# Side-chain swaps in a minibinder for an anti-sigma factor antagonist

The target is an anti-sigma factor antagonist from Actinomycetota.

Target sequence: MEITTDTIGPVTVIGLTGQLDSRSAPAAQERILSLLPDSRPVLLDLTGVSYLSSAGLRTMLLVYRRARTVDSFIALVGLSAELRGVMAATGFLRFFVVADCVADGLEIVRAAEPREEAT

Starting minibinder: NNNSEKFELIDIEEMKKMVEYPAKNNEEILEEVFDIQFDQFDKLWKLYEKFMKEEKKKDKKETKEELEKIQKKLQALFELMVELMDFIDENKKN

The predicted pose of the binder on its target:
Amino acid sequence: MEITTDTIGPVTVIGLTGQLDSRSAPAAQERILSLLPDSRPVLLDLTGVSYLSSAGLRTMLLVYRRARTVDSFIALVGLSAELRGVMAATGFLRFFVVADCVADGLEIVRAAEPREEAT
Amino acid sequence: NNNSEKFELIDIEEMKKMVEYPAKNNEEILEEVFDIQFDQFDKLWKLYEKFMKEEKKKDKKETKEELEKIQKKLQALFELMVELMDFIDENKKN
Repeated sequence: MEITTDTIGPVTVIGLTGQLDSRSAPAAQERILSLLPDSRPVLLDLTGVSYLSSAGLRTMLLVYRRARTVDSFIALVGLSAELRGVMAATGFLRFFVVADCVADGLEIVRAAEPREEAT
Repeated sequence: NNNSEKFELIDIEEMKKMVEYPAKNNEEILEEVFDIQFDQFDKLWKLYEKFMKEEKKKDKKETKEELEKIQKKLQALFELMVELMDFIDENKKN
């Protein structure tokens, strides 16, 4: 599992590549949680994720918990149709905003902050 | 022989009552309860994956009915785990 980070304006983009399973989940959890900003929006880019086990779902739940704790808006981008179906079946998607790609996710974040830019 | 009925959800209101009074180990108890619930979620998820493979092969009505029951239990258990997480975090602040 490879993890990257980038900043696009006020938005933190965390990219995951590979499989999120029982072998990769502990290191991924530590890294993602350390990269979450306080009170700033986050896009979790899952375009490169090919597999998500129950350990991976646990990691995503803990990321959600952290985002709540630090008042960060979080969205998932780039889920494959298969992974989206898995996460929908478990009820997981009710806790995340979802977009098709980073560009769409950025538009959602910009729409969520319209008052500050409408001056 | 209903496979999804093996998995029992905790009564979160009962858990909240058990830790109402401050005690040194309340956080440890709550985190252990969360881990037990996640272990059940993991087992139920593996059962769901098994039935999904069987449904793709045979497309039986009984398999579809079991998948629906398992999915509802997965969703209920996940929502309970989120509620428990929120309670644990609120309890730490107090």

None of these binders has been made or tested; all structures and effects on binding are computed predictions.

## Binder helix 2 and the face around target R58

Step 1. D35, on the binder's second helix, forms a salt bridge with target R58. What does D35E do?

Prediction: Binding is expected to stay about the same. Glutamate is one carbon longer but carries the same charge and keeps the bridge. The starting design remains the best design so far.

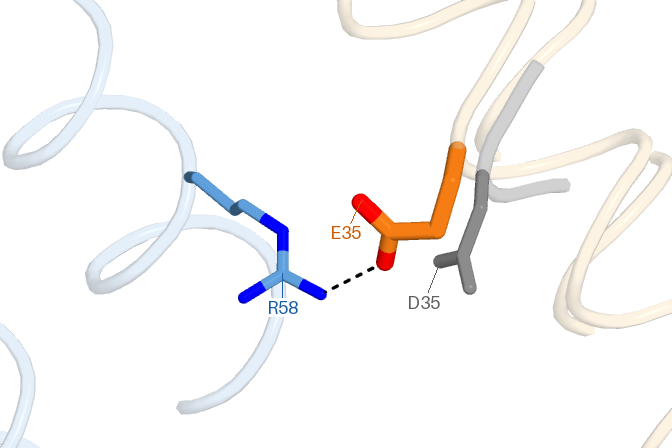
D35E beside target R58, with the old side chain in gray, the new one in orange and target residues in blue. The close-ups each come from a single predicted structure, whose polar contacts are dashed; the text counts only contacts that most of the models share.

Step 2. Binder F38 lies against target R58. On helix 3, Q75 hydrogen-bonds to the backbone of target A89 and touches T90 and G91, while binder V82 meets target F95. How does F38D + Q75V + V82I fare?

Prediction: The combination is predicted to impair binding and is dropped. The binder cannot be placed reliably, so its contacts are unknown. Losing an aromatic ring or a hydrogen-bonding amide could matter, but no single swap can be blamed.

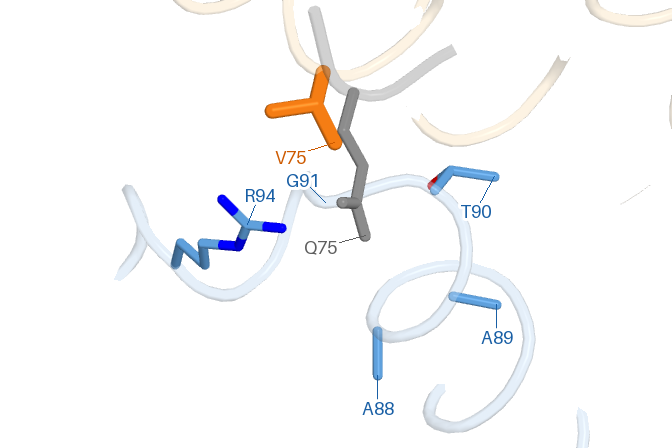
Q75V with target A88, A89, T90, G91 and R94.

Step 3. Binder F34 rests on target L61, binder F38 on target R58, and binder D86 pairs with target R68. What follows from F34G + F38N + D86Y?

Prediction: These swaps are expected to hurt greatly and are not kept. No dependable bound structure emerges. Two rings and a salt-bridge partner disappear together, and glycine may also loosen the helix.

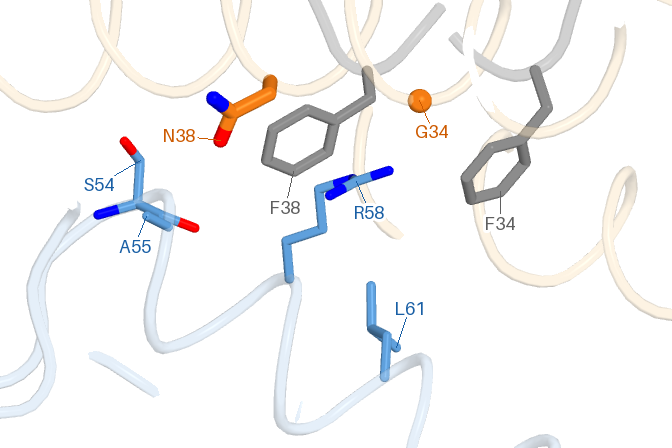
F38N and F34G with target S54, A55, R58 and L61.

Step 4. What happens when D35G replaces the binder aspartate paired with target R58?

Prediction: The swap is predicted to impair binding, so D35 stays. Glycine makes no lasting contact, and the binder also loses E31's bridge to target R65 and F34's contact with target L61. Since glutamate is tolerated, the position probably benefits from an acid, from a residue that supports the helix better than glycine, or both.

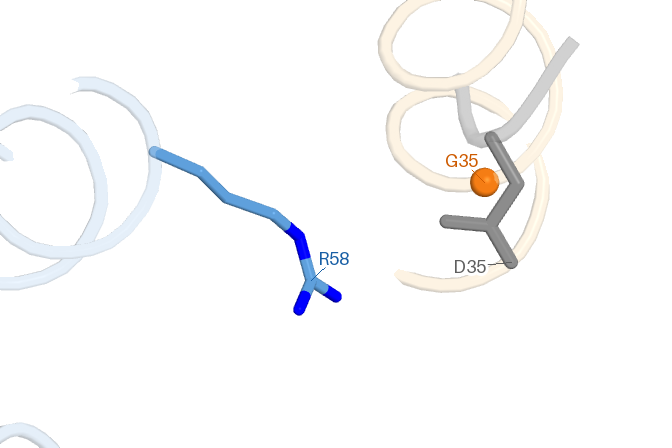
D35G beside target R58.

Step 5. Binder W45 spans target S54, L57, V86 and T90. What is the effect of W45N?

Prediction: A large loss of binding is predicted, and the swap is discarded. The binder's position becomes uncertain. A small polar amide probably cannot cover this mostly nonpolar patch as a broad ring does.

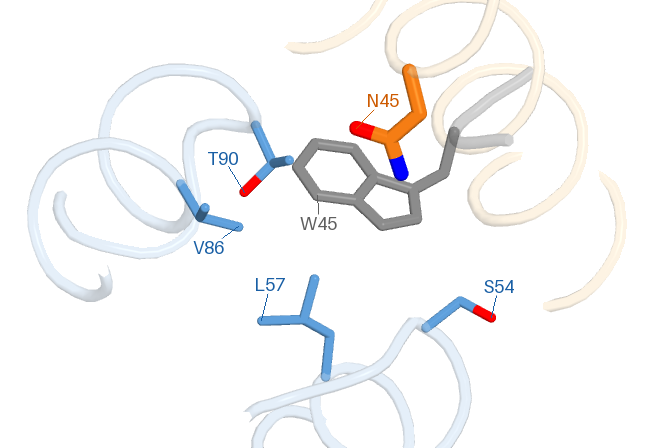
W45N with target S54, L57, V86 and T90.

Step 6. The ring of binder F38 leans on target R58. How does F38S compare?

Prediction: Serine is expected to hurt and is left behind. It does hydrogen-bond to target R58, but that apparently fails to repay the lost surface. Arginine's long carbon chain and flat charged end both make good partners for an aromatic ring.

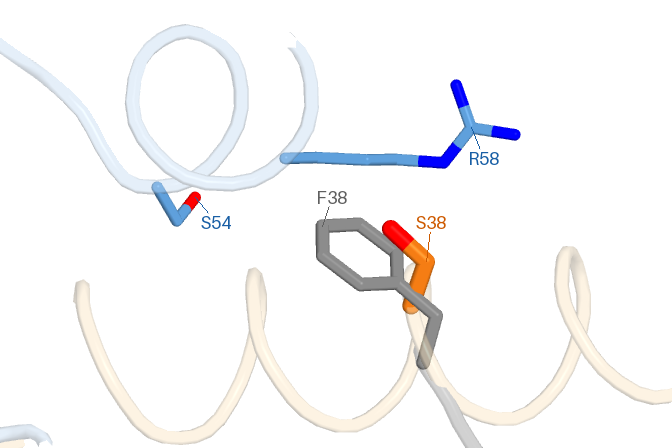
F38S with target S54 and R58.

## Around the target's A89 to G91 turn

Step 7. Binder F34 touches target L61, and binder Y48 touches target A89. Binder Q75 bonds to the A89 backbone and lies over target T90 and G91. What comes of F34Y + Y48H + Q75M?

Prediction: Little change in binding is expected, and the starting design stays. Y34 only grazes target R58 and L62, H48 meets target T90, and M75 covers T90 and G91 without the hydrogen bond. Binder K56 gains a bridge to target E82, and binder L74 and F78 settle on target T90, while the bridges from binder E31 and D35 vanish. Gains and losses may cancel.

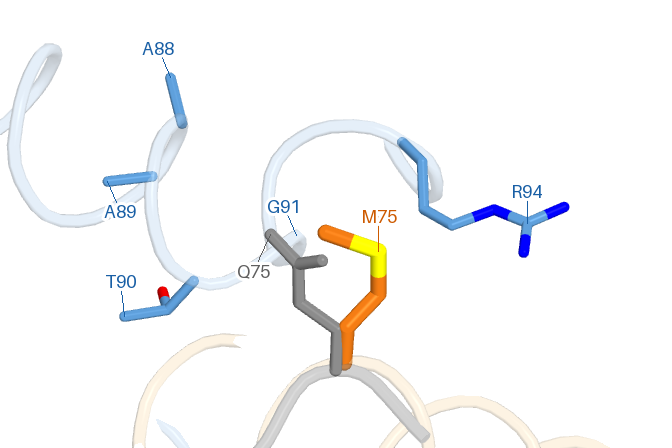
Q75M with target A88, A89, T90, G91 and R94.

Step 8. Binder F38 contacts target R58, binder D42 hydrogen-bonds to target S54, and binder Q75 bonds to the target backbone at A89. What does F38W + D42H + Q75S do?

Prediction: Predicted binding is essentially unchanged, so the set is not adopted. W38 spreads over target S54, L57 and R58, and H42 preserves the bond to S54, but S75 only brushes the target. A neutral total can conceal opposing effects.

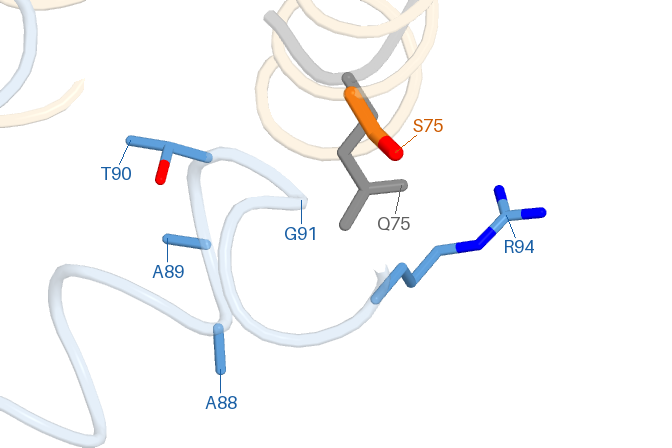
Q75S with target A88, A89, T90, G91 and R94.

Step 9. Binder F38 meets target R58, and binder F41 meets target L57 and T90. Binder F78 sits among target L61, G91, F92 and F95. How does F38M + F41Y + F78Y turn out?

Prediction: The trio is predicted to impair binding severely and is dropped. With no trustworthy placement, the cause is open. Each tyrosine may push a hydroxyl into nonpolar surroundings, and position 38 loses its ring.

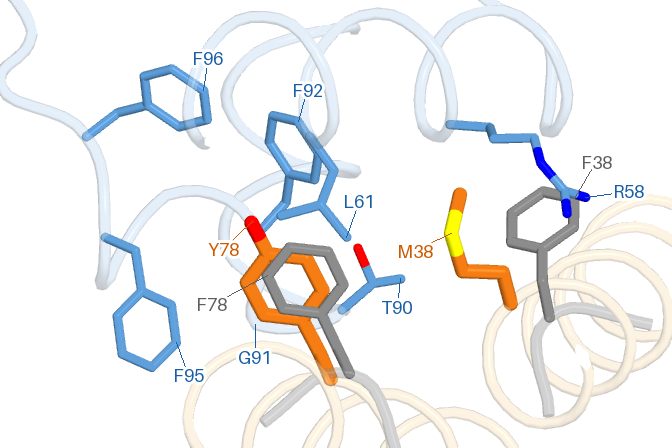
F78Y and F38M with target R58, L61, T90, G91, F92, F95 and F96.

Step 10. Binder Q75 bonds to the backbone of target A89, binder D86 bridges to target R68, and binder I88 grazes target R65. What is expected of Q75E + D86S + I88L?

Prediction: Together they are expected to hurt, and none is kept. L88 makes firmer contact with target R65, but E75 and S86 only skim the target. Unlike glutamine, charged glutamate cannot donate a hydrogen bond to a backbone carbonyl. That loss and the missing bridge could both contribute.

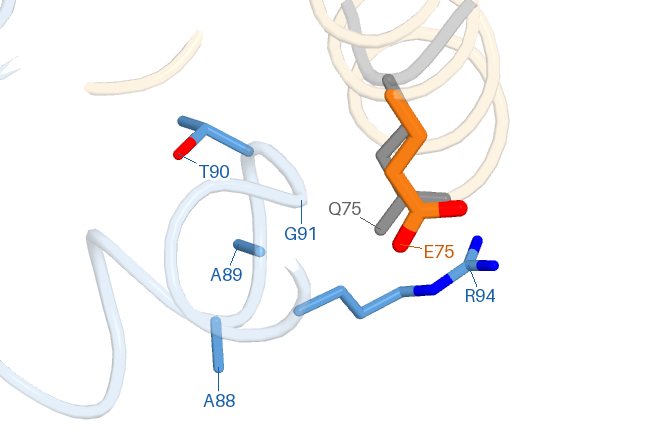
Q75E with target A88, A89, T90, G91 and R94.

Step 11. Binder E31 pairs with target R65, binder F38 rests on target R58, and binder L74 lightly touches target T90. What about E31W + F38T + L74P?

Prediction: This set is predicted to impair binding sharply, leaving the starting design in place. No reliable complex is obtained. Proline could disrupt helix 3, although the simultaneous loss of an acid and a ring prevents singling it out.

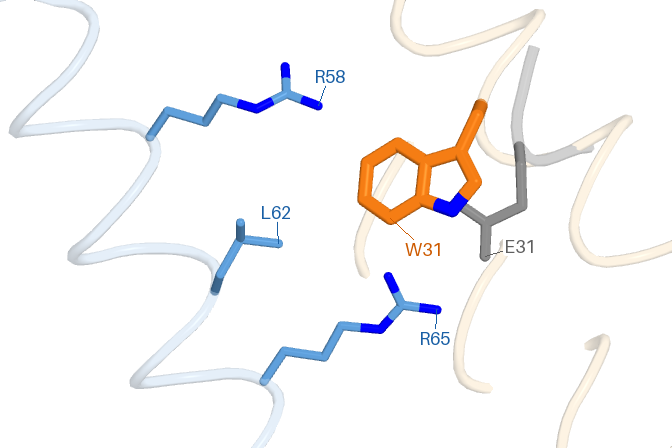
E31W, with the variant laid onto the earlier design's pose, near target R58, L62 and R65.

## The nonpolar middle of the interface

Step 12. Binder F78 occupies the patch formed by target L61, G91, F92 and F95. What does F78L do?

Prediction: Leucine is expected to help, giving a new best design so far. It touches the same four target residues, so the smaller nonpolar side chain may simply fit more comfortably. Elsewhere, binder E27 replaces E31 in the bridge to target R65, binder L30 reaches R65 too, and binder F34 gains target L62. Binder W45 loses some contact, consistent with a small shift of the helices.

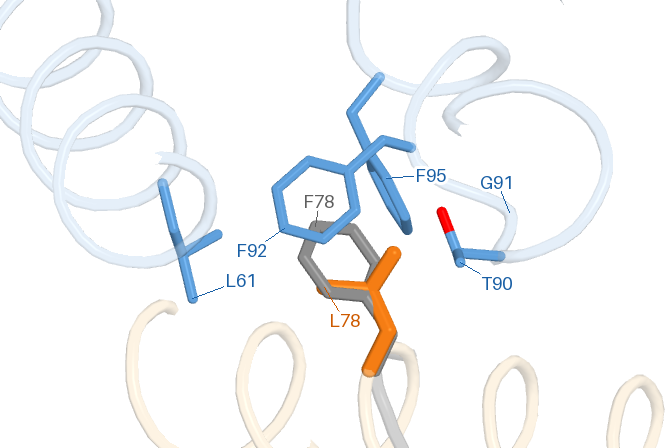
F78L with target L61, T90, G91, F92 and F95.

Step 13. Binder F38 now touches target L57, R58 and L61. How does F38W fare in this setting?

Prediction: Tryptophan is predicted to improve binding and is carried forward. It keeps all three contacts and adds target S54. Binder E31 takes back the bridge to target R65, and binder Q75 bonds to the backbone of target A88. The broader ring probably covers this face better, the reverse of serine in step 6. In step 8, the companion swaps or the presence of F78 may have masked that benefit.

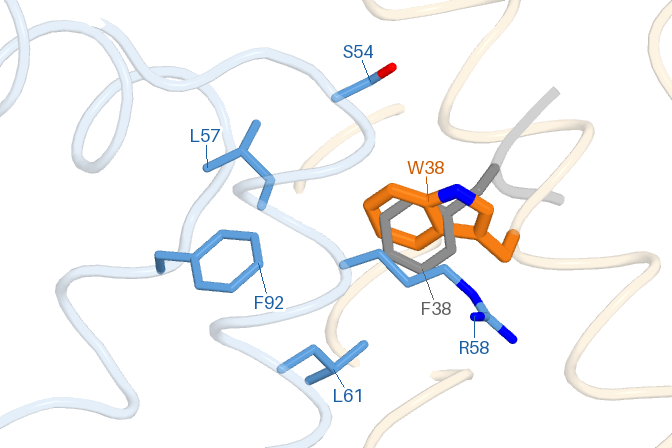
F38W with target S54, L57, R58, L61 and F92.

Step 14. Binder L74 makes only glancing contact with target A89 and T90. What is the effect of L74M?

Prediction: Binding is expected to hold roughly level, so L74 stays. The flexible methionine settles against target T90, but this contact seems to add little by itself.

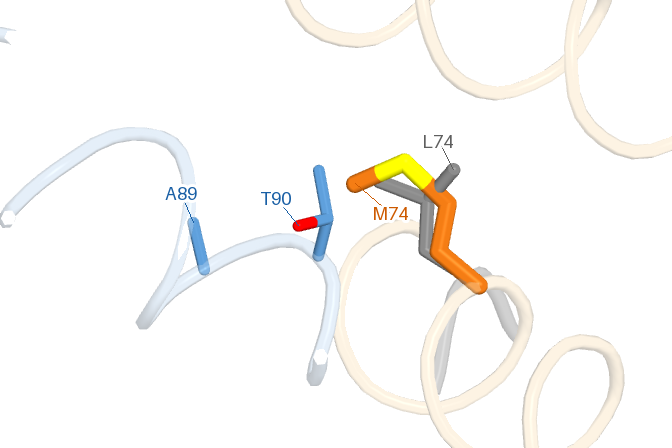
L74M with target A89 and T90.

Step 15. Binder W45 covers target L57, V86 and T90, binder Y48 touches target A89, and binder L74 grazes A89 and T90. What results from W45F + Y48W + L74M?

Prediction: The three are expected to help, and all join the best design so far. F45 keeps the old contacts and adds target S54, W48 reaches target V86 as well as A89, and M74 meets target T90. Binder Q75 loses its bond to target A88. Because L74M alone is neutral, the gain probably involves the aromatic swaps, perhaps with the smaller ring making room for the larger. Their separate shares are unknown.

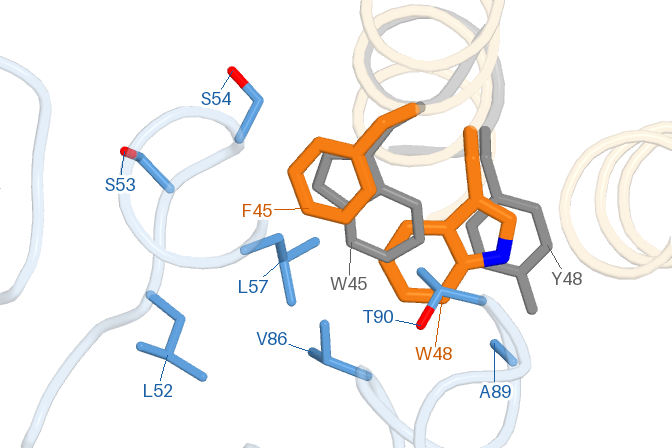
W45F and Y48W with target L52, S53, S54, L57, V86, A89 and T90.

Step 16. Binder W48 lies across target V86 and A89. What happens with W48V?

Prediction: Valine is predicted to impair binding greatly, so W48 remains. The new side chain makes no sustained contact with the target. Tyrosine, histidine and tryptophan all reach the surface from here, suggesting that being nonpolar is not enough without sufficient reach.

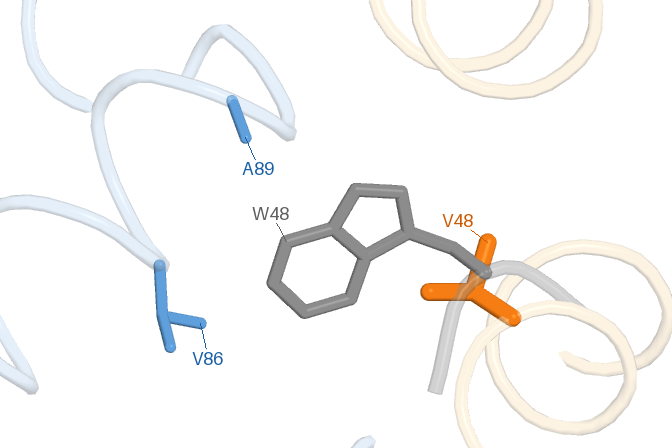
W48V with target V86 and A89.

## Binder helix 3 and the target's arginines

Step 17. Binder D35 now only brushes target R58. Binder M85 touches target L61, Y64 and R65, and binder D86 bridges to target R68. How does D35E + M85L + D86R fare?

Prediction: The set is predicted to improve binding and becomes the best design so far. E35 restores the bridge to target R58, and L85 retains target L61 and R65. R86 lies against target R68 despite their like charges, while binder D89 takes over the bridge to R68 and binder V82's backbone hydrogen-bonds to it. Binder E31 loses its bridge to target R65. The rearranged charge pairs may explain the gain, but no swap is isolated on this design.

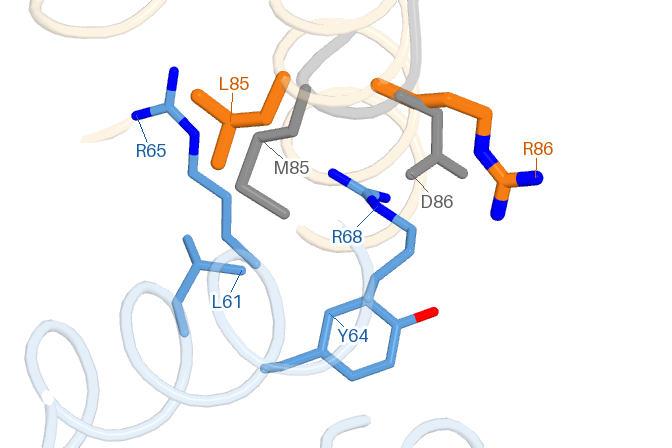
M85L and D86R with target L61, Y64, R65 and R68.

Step 18. Binder M81 touches target L61, and binder L85 touches target L61 and R65. Binder D89 bridges to target R65 and R68 and hydrogen-bonds to T69. What does M81L + L85Y + D89E do?

Prediction: These swaps are expected to hurt and are not retained. Y85 adds target L62, but L81 scarcely reaches target L61, and E89 loses target R68 while keeping R65 and T69. Binder W38 and L78 also lose L61, though binder V82 gains it. The bulky tyrosine may wedge its neighbors away, and the lost bridge may add to the cost.

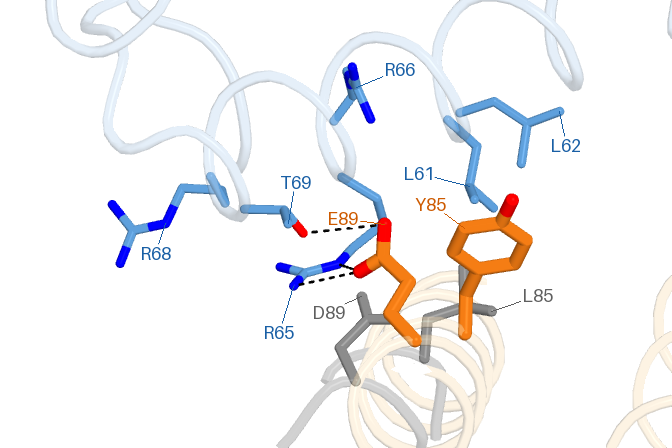
D89E and L85Y with target L61, L62, R65, R66, R68 and T69.

## What the target wants from a binder

The overall best design comes from step 17 and carries D35E + F38W + W45F + Y48W + L74M + F78L + M85L + D86R. It is predicted to bind far better than the start, with a confidently modelled interface.

Final sequence: NNNSEKFELIDIEEMKKMVEYPAKNNEEILEEVFEIQWDQFDKLFKLWEKFMKEEKKKDKKETKEELEKIQKKMQALLELMVELLRFIDENKKN

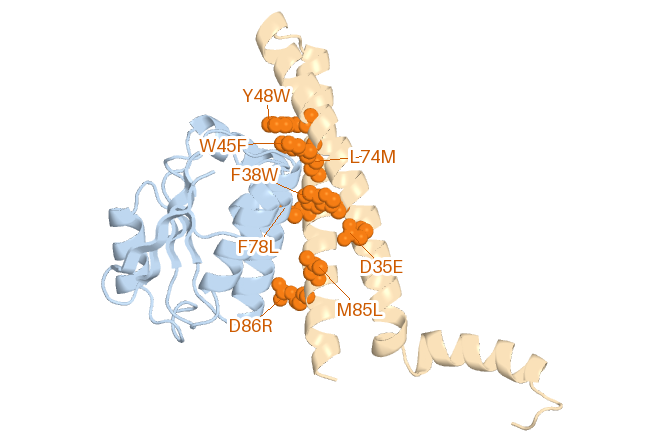
The final complex, with the target in pale blue, the binder in pale orange and side chains that differ from the start as orange spheres.

On binder helix 2, the predictions favor broad rings: tryptophan at 38 across target S54, L57, R58 and L61, phenylalanine at 45 over target L57, V86 and T90, and tryptophan at 48 over target V86 and A89. On helix 3, they favor leucine over phenylalanine at 78, against target L61, G91, F92 and F95. Binder F34, M81 and L85 complete the cover of target L61, though their individual contributions are unresolved.

Around this core, the favored design places acids at binder 35, 79 and 89, facing target R58, R94 and the R65 and R68 pair, respectively. Binder D42 hydrogen-bonds to target S54, and binder Q75 to the target backbone, although some combinations tolerate losing the latter bond. Position 86 need not be acidic, at least when D89 pairs with target R68.

The predictions argue most directly against small side chains at binder 38, 45 and 48, and against glycine at 35. Proline at 74 and tyrosine at 41, 78 or 85 also deserve caution, but that evidence comes only from combined swaps.